# Editing a nanobody against a predicted acetyltransferase from Pseudomonadota

Target sequence: MLIAKLAKEHDKSGFDCENEALNRFIRQQASQLLKRHETVIYGAIDNNRLAGFYTLSACQIMQSDDTELLKRQSPHSPIGCVLLGRLAVDKAYKGRRLGADLLLHAMQTAKKLSQMMGLAFVIVDAKDDTAKAFYERFGFVELSQHPLRLCYAIKDIPNF

Starting nanobody, numbered sequentially rather than by an antibody scheme: QVQLQESGGGLVQAGGSLRLSCAASGGTSDLIVMGWFRQAPGKEREFVAASGLSGRFTYYADSVRGRFTISRDNAKNTVYLEMNSLKPEDTAVYYCAASKRLPRTFTDPSLYKFWGQGTQVTVSS

Predicted complex (target, then binder):
Amino acid sequence: MLIAKLAKEHDKSGFDCENEALNRFIRQQASQLLKRHETVIYGAIDNNRLAGFYTLSACQIMQSDDTELLKRQSPHSPIGCVLLGRLAVDKAYKGRRLGADLLLHAMQTAKKLSQMMGLAFVIVDAKDDTAKAFYERFGFVELSQHPLRLCYAIKDIPNF
Amino acid sequence: QVQLQESGGGLVQAGGSLRLSCAASGGTSDLIVMGWFRQAPGKEREFVAASGLSGRFTYYADSVRGRFTISRDNAKNTVYLEMNSLKPEDTAVYYCAASKRLPRTFTDPSLYKFWGQGTQVTVSS
Repeated sequence: MLIAKLAKEHDKSGFDCENEALNRFIRQQASQLLKRHETVIYGAIDNNRLAGFYTLSACQIMQSDDTELLKRQSPHSPIGCVLLGRLAVDKAYKGRRLGADLLLHAMQTAKKLSQMMGLAFVIVDAKDDTAKAFYERFGFVELSQHPLRLCYAIKDIPNF
Repeated sequence: QVQLQESGGGLVQAGGSLRLSCAASGGTSDLIVMGWFRQAPGKEREFVAASGLSGRFTYYADSVRGRFTISRDNAKNTVYLEMNSLKPEDTAVYYCAASKRLPRTFTDPSLYKFWGQGTQVTVSS
């Protein structure tokens, strides 16, 4: 199953991850955000069918979000980051570890982006403790002021 | 608990090929990384190769890059090491290793929680 940038020819019309906001996003809203350069979308493609996707966008965090983890000489300066804002798997493709493949692909993509611009962390927002535990297995750590927002230092992403 | 079983070791002449297999069983659904280490007599265990869940992401020690190929079959929970252009210095016990967490450093054996018993590979000149 190929993971690549989402393209017009990819069939996303039947996509159902059992989350209506994410389903509406990929079916109806993605094209406009792509045209405005507000996000980038990568999809796992199975015979032209979209099996799963993730989005990357720019974001910032503040050192006050975790003063121990994020300490810097200039504590008021924002920290440039990559937001993994969405990660979704179609219900027909659950149980195949596709979410893990998409996350690893996103981490590698963020590491490549950091070669072109200053980015310190990958940021995820876990919807619940189950999603949080999933990210923690990959080495993401919570921000103390936002326990469902997790980060991974890009400098620590393995060459895989 | 997770158990790893290696197979495919043996004696081979220099320039030859071998394929190692490592089958994982027992609570394997949350394994993130599987890989290979090796240990020659009197030496420390050294990293050979590692593979992520689907085999999409691989990492190799410099000494084996271009000669060895790691692959993974998630449906069988099995990792393979295809070893080509074997040299006498490849002689070692080869160990399968696995982790339920993404290691920060793939070459550090202390970051792998699960280990096989090892399989001997001997490359004769």

All structures and outcomes here were computed, and none reflects a measured affinity.

## 1. Leu53Val

Leu53, in the nanobody's CDR2, lay against the target's Arg97 and Ala100. Shortening it to valine gave a better predicted binder, which became the working design.

Val53 kept only the Arg97 contact, while the nanobody's Arg56 gained a salt bridge to target Asp101. The smaller side chain may have let the loop settle into that pairing.

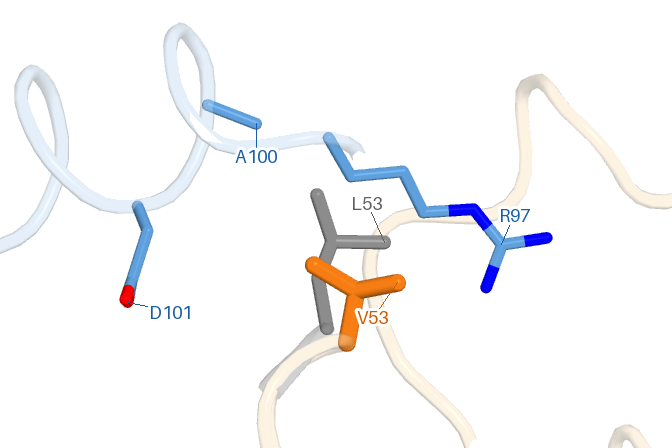
Leu53Val beside Arg97, Ala100 and Asp101, with the old side chain gray, the new one orange and target residues blue. In every panel, a dashed line is a polar contact in that particular model; the description keeps to bonds found in a majority of the models.

## 2. Arg56Leu, Phe57Ile and Phe106Ala

In CDR2, Arg56 hydrogen-bonded to the target's Met1 backbone, touched Ile3 and paired with Asp101, while Phe57 covered Leu104, His105 and Phe160. Phe106, in CDR3, rested on target Pro158 and Phe160. The modelled interaction got weaker, and the edits were dropped.

Leu56 stayed near the target's N-terminus but could not form a salt bridge. Ile57 reached only Asp101 and His105, and Ala106 only Phe160. New backbone hydrogen bonds from CDR2 to Asp101 apparently did not repay the lost charge pairing and aromatic surface.

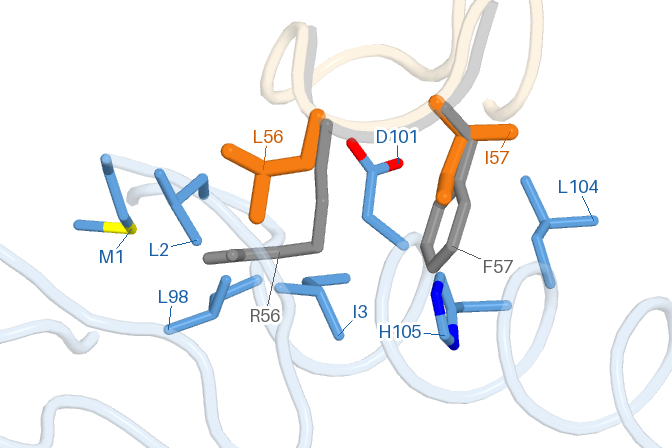
Arg56Leu and Phe57Ile near target Met1, Ile3, Asp101, Leu104 and His105, with the old binder laid onto the new pose.

## 3. Ser29Arg and Asp30Asn

These CDR1 residues made backbone hydrogen bonds, Ser29 to target Arg97 and Asp30 to target Arg137. The pair of edits was predicted to be severely damaging and was discarded.

The nanobody could not be placed reliably. Adding a positive charge and removing a negative one beside the target's arginines could have caused repulsion.

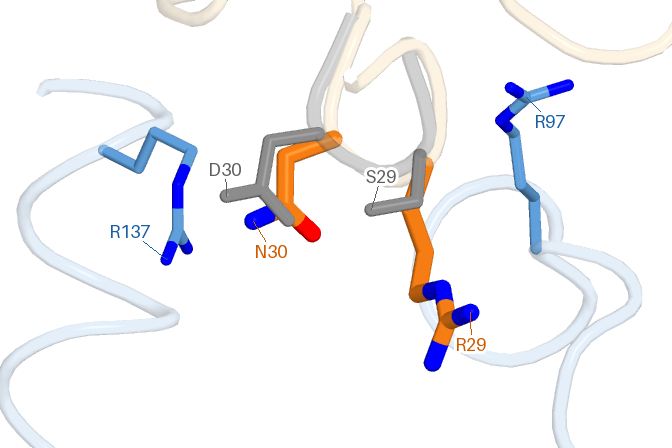
Ser29Arg and Asp30Asn with target Arg97 and Arg137.

## 4. Asp30Arg, Ser54Asp and Arg104Ser

Asp30 had its backbone bond to target Arg137, Ser54 in CDR2 hydrogen-bonded to target Asp101, and Arg104 in CDR3 formed a salt bridge with target Asp156. The variant was a far poorer predicted binder, so the working design stood.

No trustworthy complex emerged. Each edit plausibly worsened the electrostatics, by putting arginine near arginine, putting aspartate near aspartate, or removing a salt bridge.

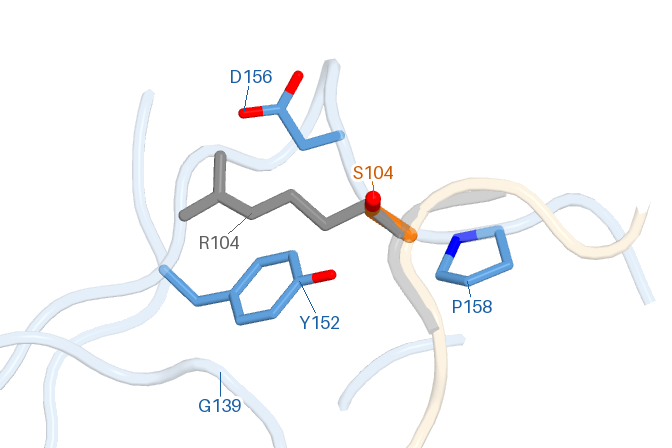
Arg104Ser near target Gly139, Tyr152, Asp156 and Pro158, with the variant laid onto the earlier design's pose.

## 5. Arg56Asn, Arg101Leu and Phe106Arg

Arg56 engaged the target's Met1, Ile3 and Asp101. In CDR3, Arg101 hydrogen-bonded to the backbone of target Glu136 and leaned on Arg137, while Phe106 covered Pro158 and Phe160. With all three replaced, the modelled interaction became much weaker, and none was kept.

The binding mode was left uncertain. Losing the arginines' long polar reach and bringing charge onto a nonpolar patch could both have contributed.

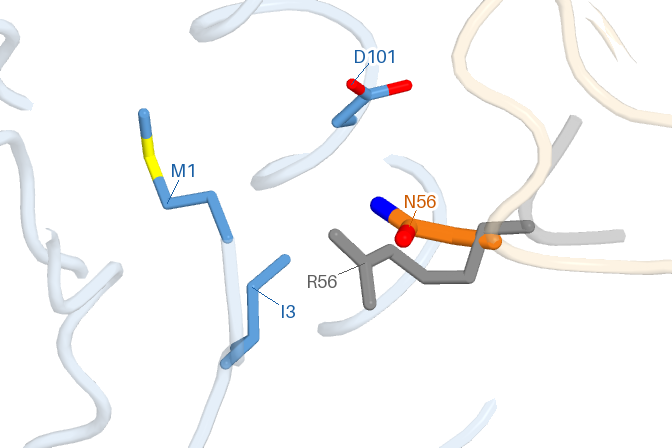
Arg56Asn with target Met1, Ile3 and Asp101.

## 6. Leu102Met and Pro103Leu

Leu102 of CDR3 nestled among the target's Leu104, Met107, Phe138, Pro158 and Phe160, and shared a backbone-to-backbone hydrogen bond with Arg137. The adjacent Pro103 only grazed Pro158. These edits made a much poorer predicted binder and were set aside.

There was no dependable pose to inspect. Methionine may fit the hydrophobic site less well than branched leucine, or leucine at 103 may have disturbed the loop.

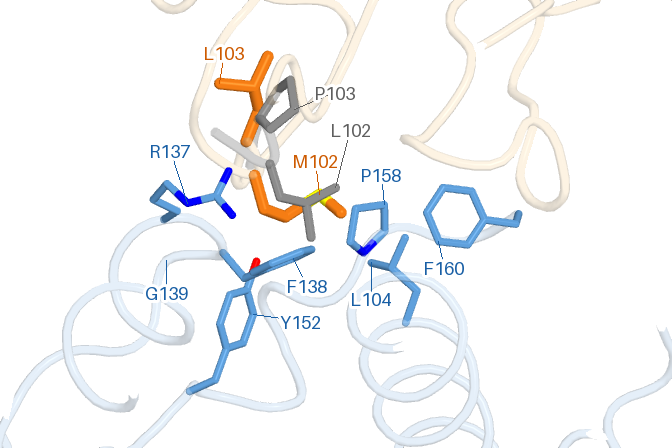
Leu102Met and Pro103Leu near target Leu104, Arg137, Phe138, Pro158 and Phe160.

## 7. Arg101Trp and Arg104Val

The nanobody's Arg101 reached the target's Glu136 backbone and Arg137, and its Arg104 paired with Asp156. Replacing both was predicted to be highly damaging, leaving the working design unchanged.

The model found no convincing arrangement. Valine cannot make a salt bridge and tryptophan lacks arginine's flexible reach, so CDR3 probably lost polar anchoring.

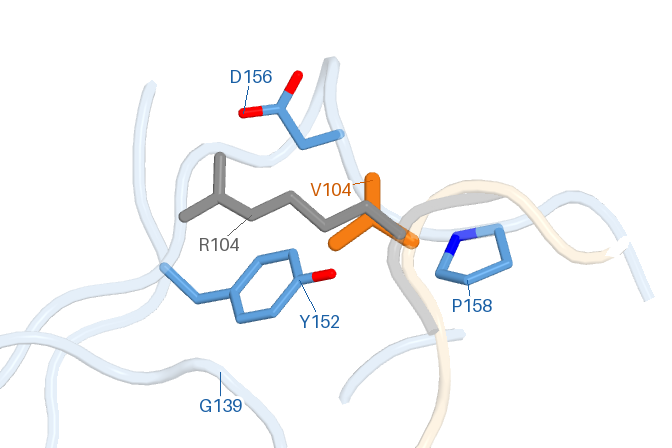
Arg104Val near target Gly139, Tyr152 and Asp156, with the variant laid onto the earlier design's pose.

## 8. Phe57Pro

Phe57 spanned the target's helical Leu104 and His105 and its loop residue Phe160. This single edit greatly weakened the modelled interaction and was rejected.

The nanobody's placement became unreliable. Proline removes the aromatic ring, but it also restricts the backbone and lacks an amide hydrogen, so either lost packing or a distorted CDR2 could be responsible.

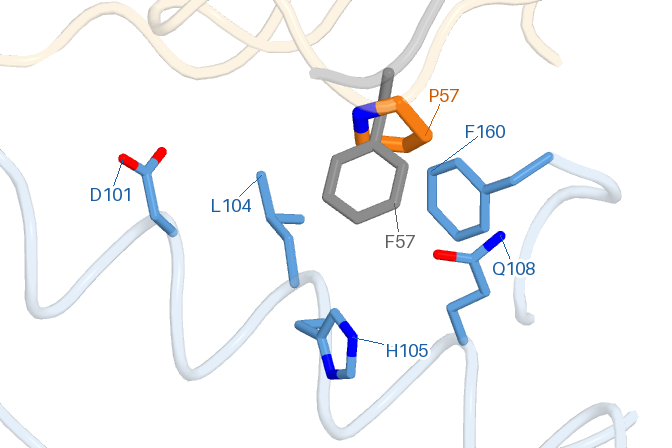
Phe57Pro with target Asp101, Leu104, His105, Gln108 and Phe160.

## 9. Ser29Ile and Val53Leu

Both nanobody residues met target Arg97, Ser29 through a backbone hydrogen bond and Val53 through packing. Together the edits were predicted to be advantageous, and both entered the working design.

Ile29 just brushed the target's Gly95 and Arg97, and Leu53 still touched Arg97. The nanobody's Leu31 and Lys100 gained backbone hydrogen bonds to Arg97 and Arg137 respectively, while Ser54 lost its bond to Asp101 and Arg56 let go of Met1 and Ile3.

Since this variant differed from the start only by Ser29Ile, that edit explains its advantage over the start. With so little direct contact, isoleucine may have acted by reshaping CDR1.

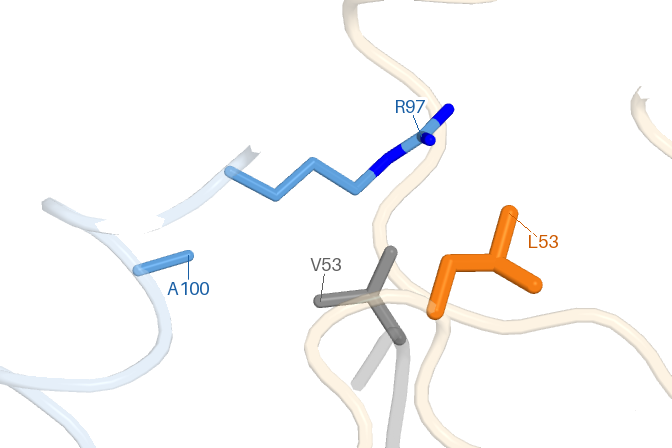
Val53Leu with target Arg97 and Ala100.

## 10. Ser54Asn and Arg56Phe

Ser54 now sat against the target's Ala100 and Asp101, while Arg56 paired with Asp101 and touched Leu104 and Gln108. A far poorer predicted binder resulted, and the edits went no further.

No pose could be trusted. Phenylalanine cannot balance Asp101's charge, and asparagine may have been too bulky so close to the helix.

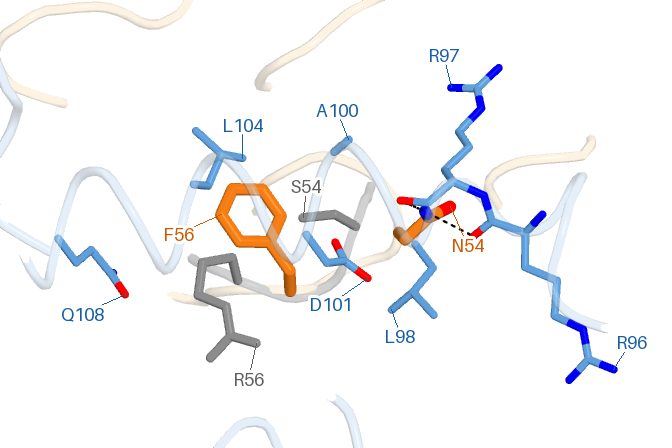
Ser54Asn and Arg56Phe near target Ala100, Asp101, Leu104 and Gln108.

## 11. Gly52Ala, Leu53Val and Phe106Leu

Gly52 in CDR2 had no consistent target contact, Leu53 touched Arg97, and Phe106 lay on Pro158 and Phe160. The modelled interaction got stronger, and all three edits joined the working design.

Ala52 reached target Phe160, and Leu106 preserved the phenylalanine's contacts. Val53 made a backbone hydrogen bond to Arg97 and fitted against Arg97, Ala100, Asp101, Leu104 and Phe138. Ser54 bonded to Asp101 through both side chain and backbone, and Arg56 regained the Met1 backbone. CDR2 seems to have seated more snugly, though no single edit can take the credit.

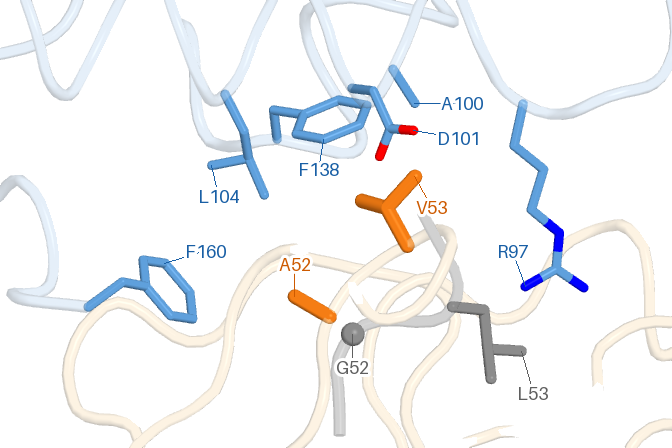
Gly52Ala and Leu53Val near target Arg97, Ala100, Asp101, Leu104, Phe138 and Phe160.

## 12. Pro103Val

Pro103 made only glancing contact with target Pro158. Valine was predicted to be tolerated, with essentially no change, so the working design kept proline.

Val103 was equally peripheral. The neighboring Leu102 picked up target Leu104 and Met107 without evident benefit. The proline ring itself therefore seemed dispensable in this background.

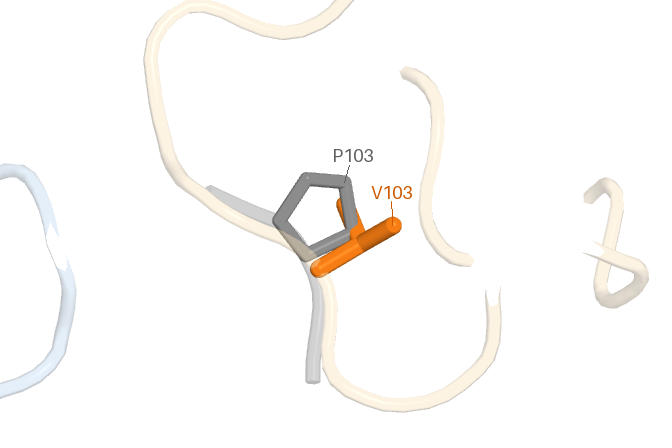
Pro103Val, with no target residue close enough to be drawn.

## 13. Asp30Met and Val53Tyr

Asp30 bonded through its backbone to target Arg137, and Val53 filled the space between Arg97, Ala100, Asp101, Leu104 and Phe138. The combination was predicted to be very damaging and was not adopted.

Met30 lay against Arg97 and Arg137 without the hydrogen bond. Tyr53 kept its backbone bond to Arg97 but packed only against Ala100 and Phe138. The nanobody's Leu31, Ser54 and Leu102 all lost backbone bonds to the target. The large ring may have wedged the surfaces apart, and losing a negative charge near the arginines may also have mattered.

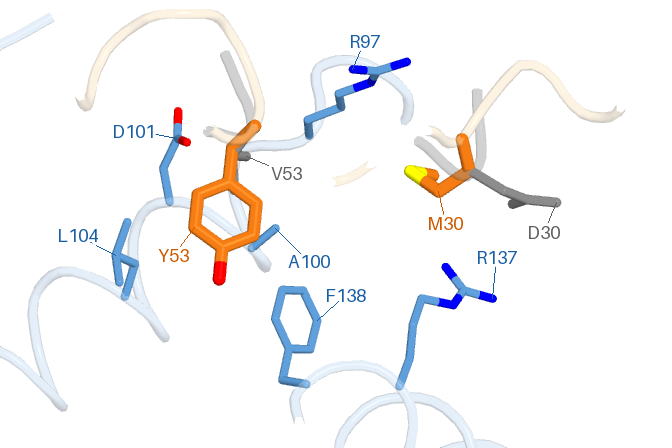
Asp30Met and Val53Tyr near target Arg97, Ala100, Leu104, Arg137 and Phe138.

## 14. Ile32Val and Pro103Gly

Ile32 of CDR1 rested on the target's Arg137 and Phe138, while Pro103 skimmed Pro158. This variant was a poorer predicted binder and was left behind.

Val32 retained Phe138 but no longer reached Arg137, and Gly103 only lightly met Tyr152 and Pro158. Reduced packing or a floppier CDR3 could explain the decline.

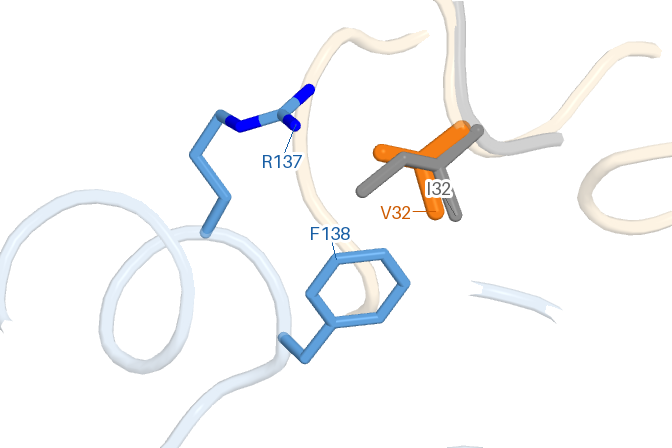
Ile32Val with target Arg137 and Phe138.

## 15. Arg56Asp

In the working design, Arg56 hydrogen-bonded to the target's Met1 backbone and lay against Ile3. Reversing its charge made the modelled interaction weaker, so arginine stayed.

Asp56 held no lasting contact, and the nanobody's Phe57 lost touch with target Asp101. Aspartate was probably too short to reach the N-terminus, and may have been repelled by Asp101.

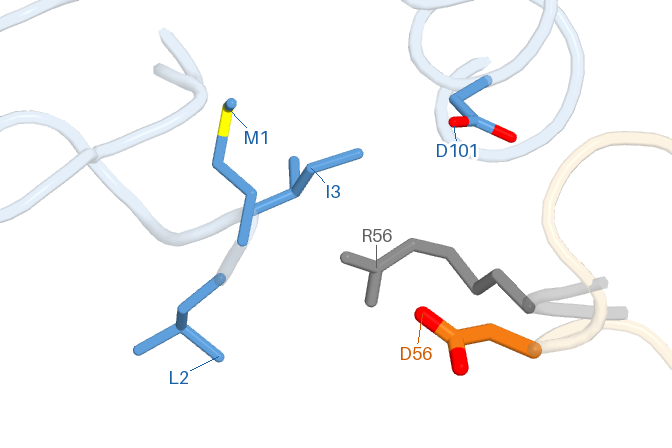
Arg56Asp with target Met1, Leu2, Ile3 and Asp101.

## What this target wants from a binder

The best design was variant 11, a far better predicted binder than the start, with a confidently modelled interface. It carried Ser29Ile, Gly52Ala, Leu53Val and Phe106Leu.

Final sequence: QVQLQESGGGLVQAGGSLRLSCAASGGTIDLIVMGWFRQAPGKEREFVAASAVSGRFTYYADSVRGRFTISRDNAKNTVYLEMNSLKPEDTAVYYCAASKRLPRTLTDPSLYKFWGQGTQVTVSS

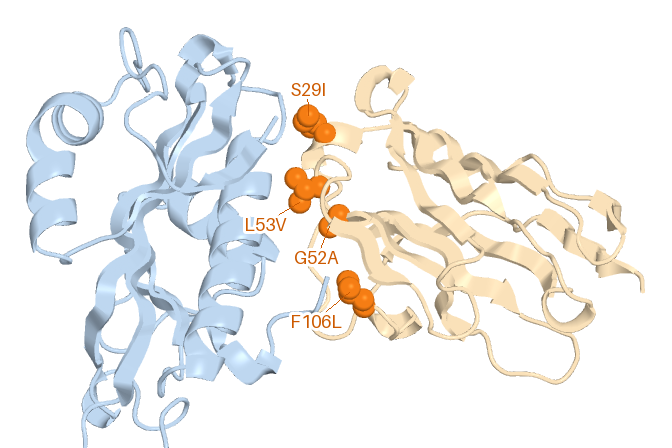
The whole final complex, with the target pale blue, the binder pale orange and side chains that differ from the start as orange spheres.

The predictions favored hydrophobic side chains of the right size over the target's Leu104, Phe138, Pro158 and Phe160. On the nanobody, that meant compact Ala52 and Val53, aromatic Phe57, and aliphatic Ile32, Leu102 and Leu106.

Around that core, they favored Ser54 bonding to target Asp101, and arginines at nanobody positions 56, 101 and 104 reaching the Met1 backbone, the Glu136 backbone and Asp156 respectively. CDR1 held the target's Arg97 and Arg137 largely through its backbone, with isoleucine preferred to serine at 29 and aspartate retained at 30. Position 103 accepted proline or valine.

The predictions argued most directly against proline at 57 and aspartate at 56. Evidence from combined edits, which is less specific, also discouraged added positive charge in CDR1, a large ring at 53, and removal of the CDR3 arginines.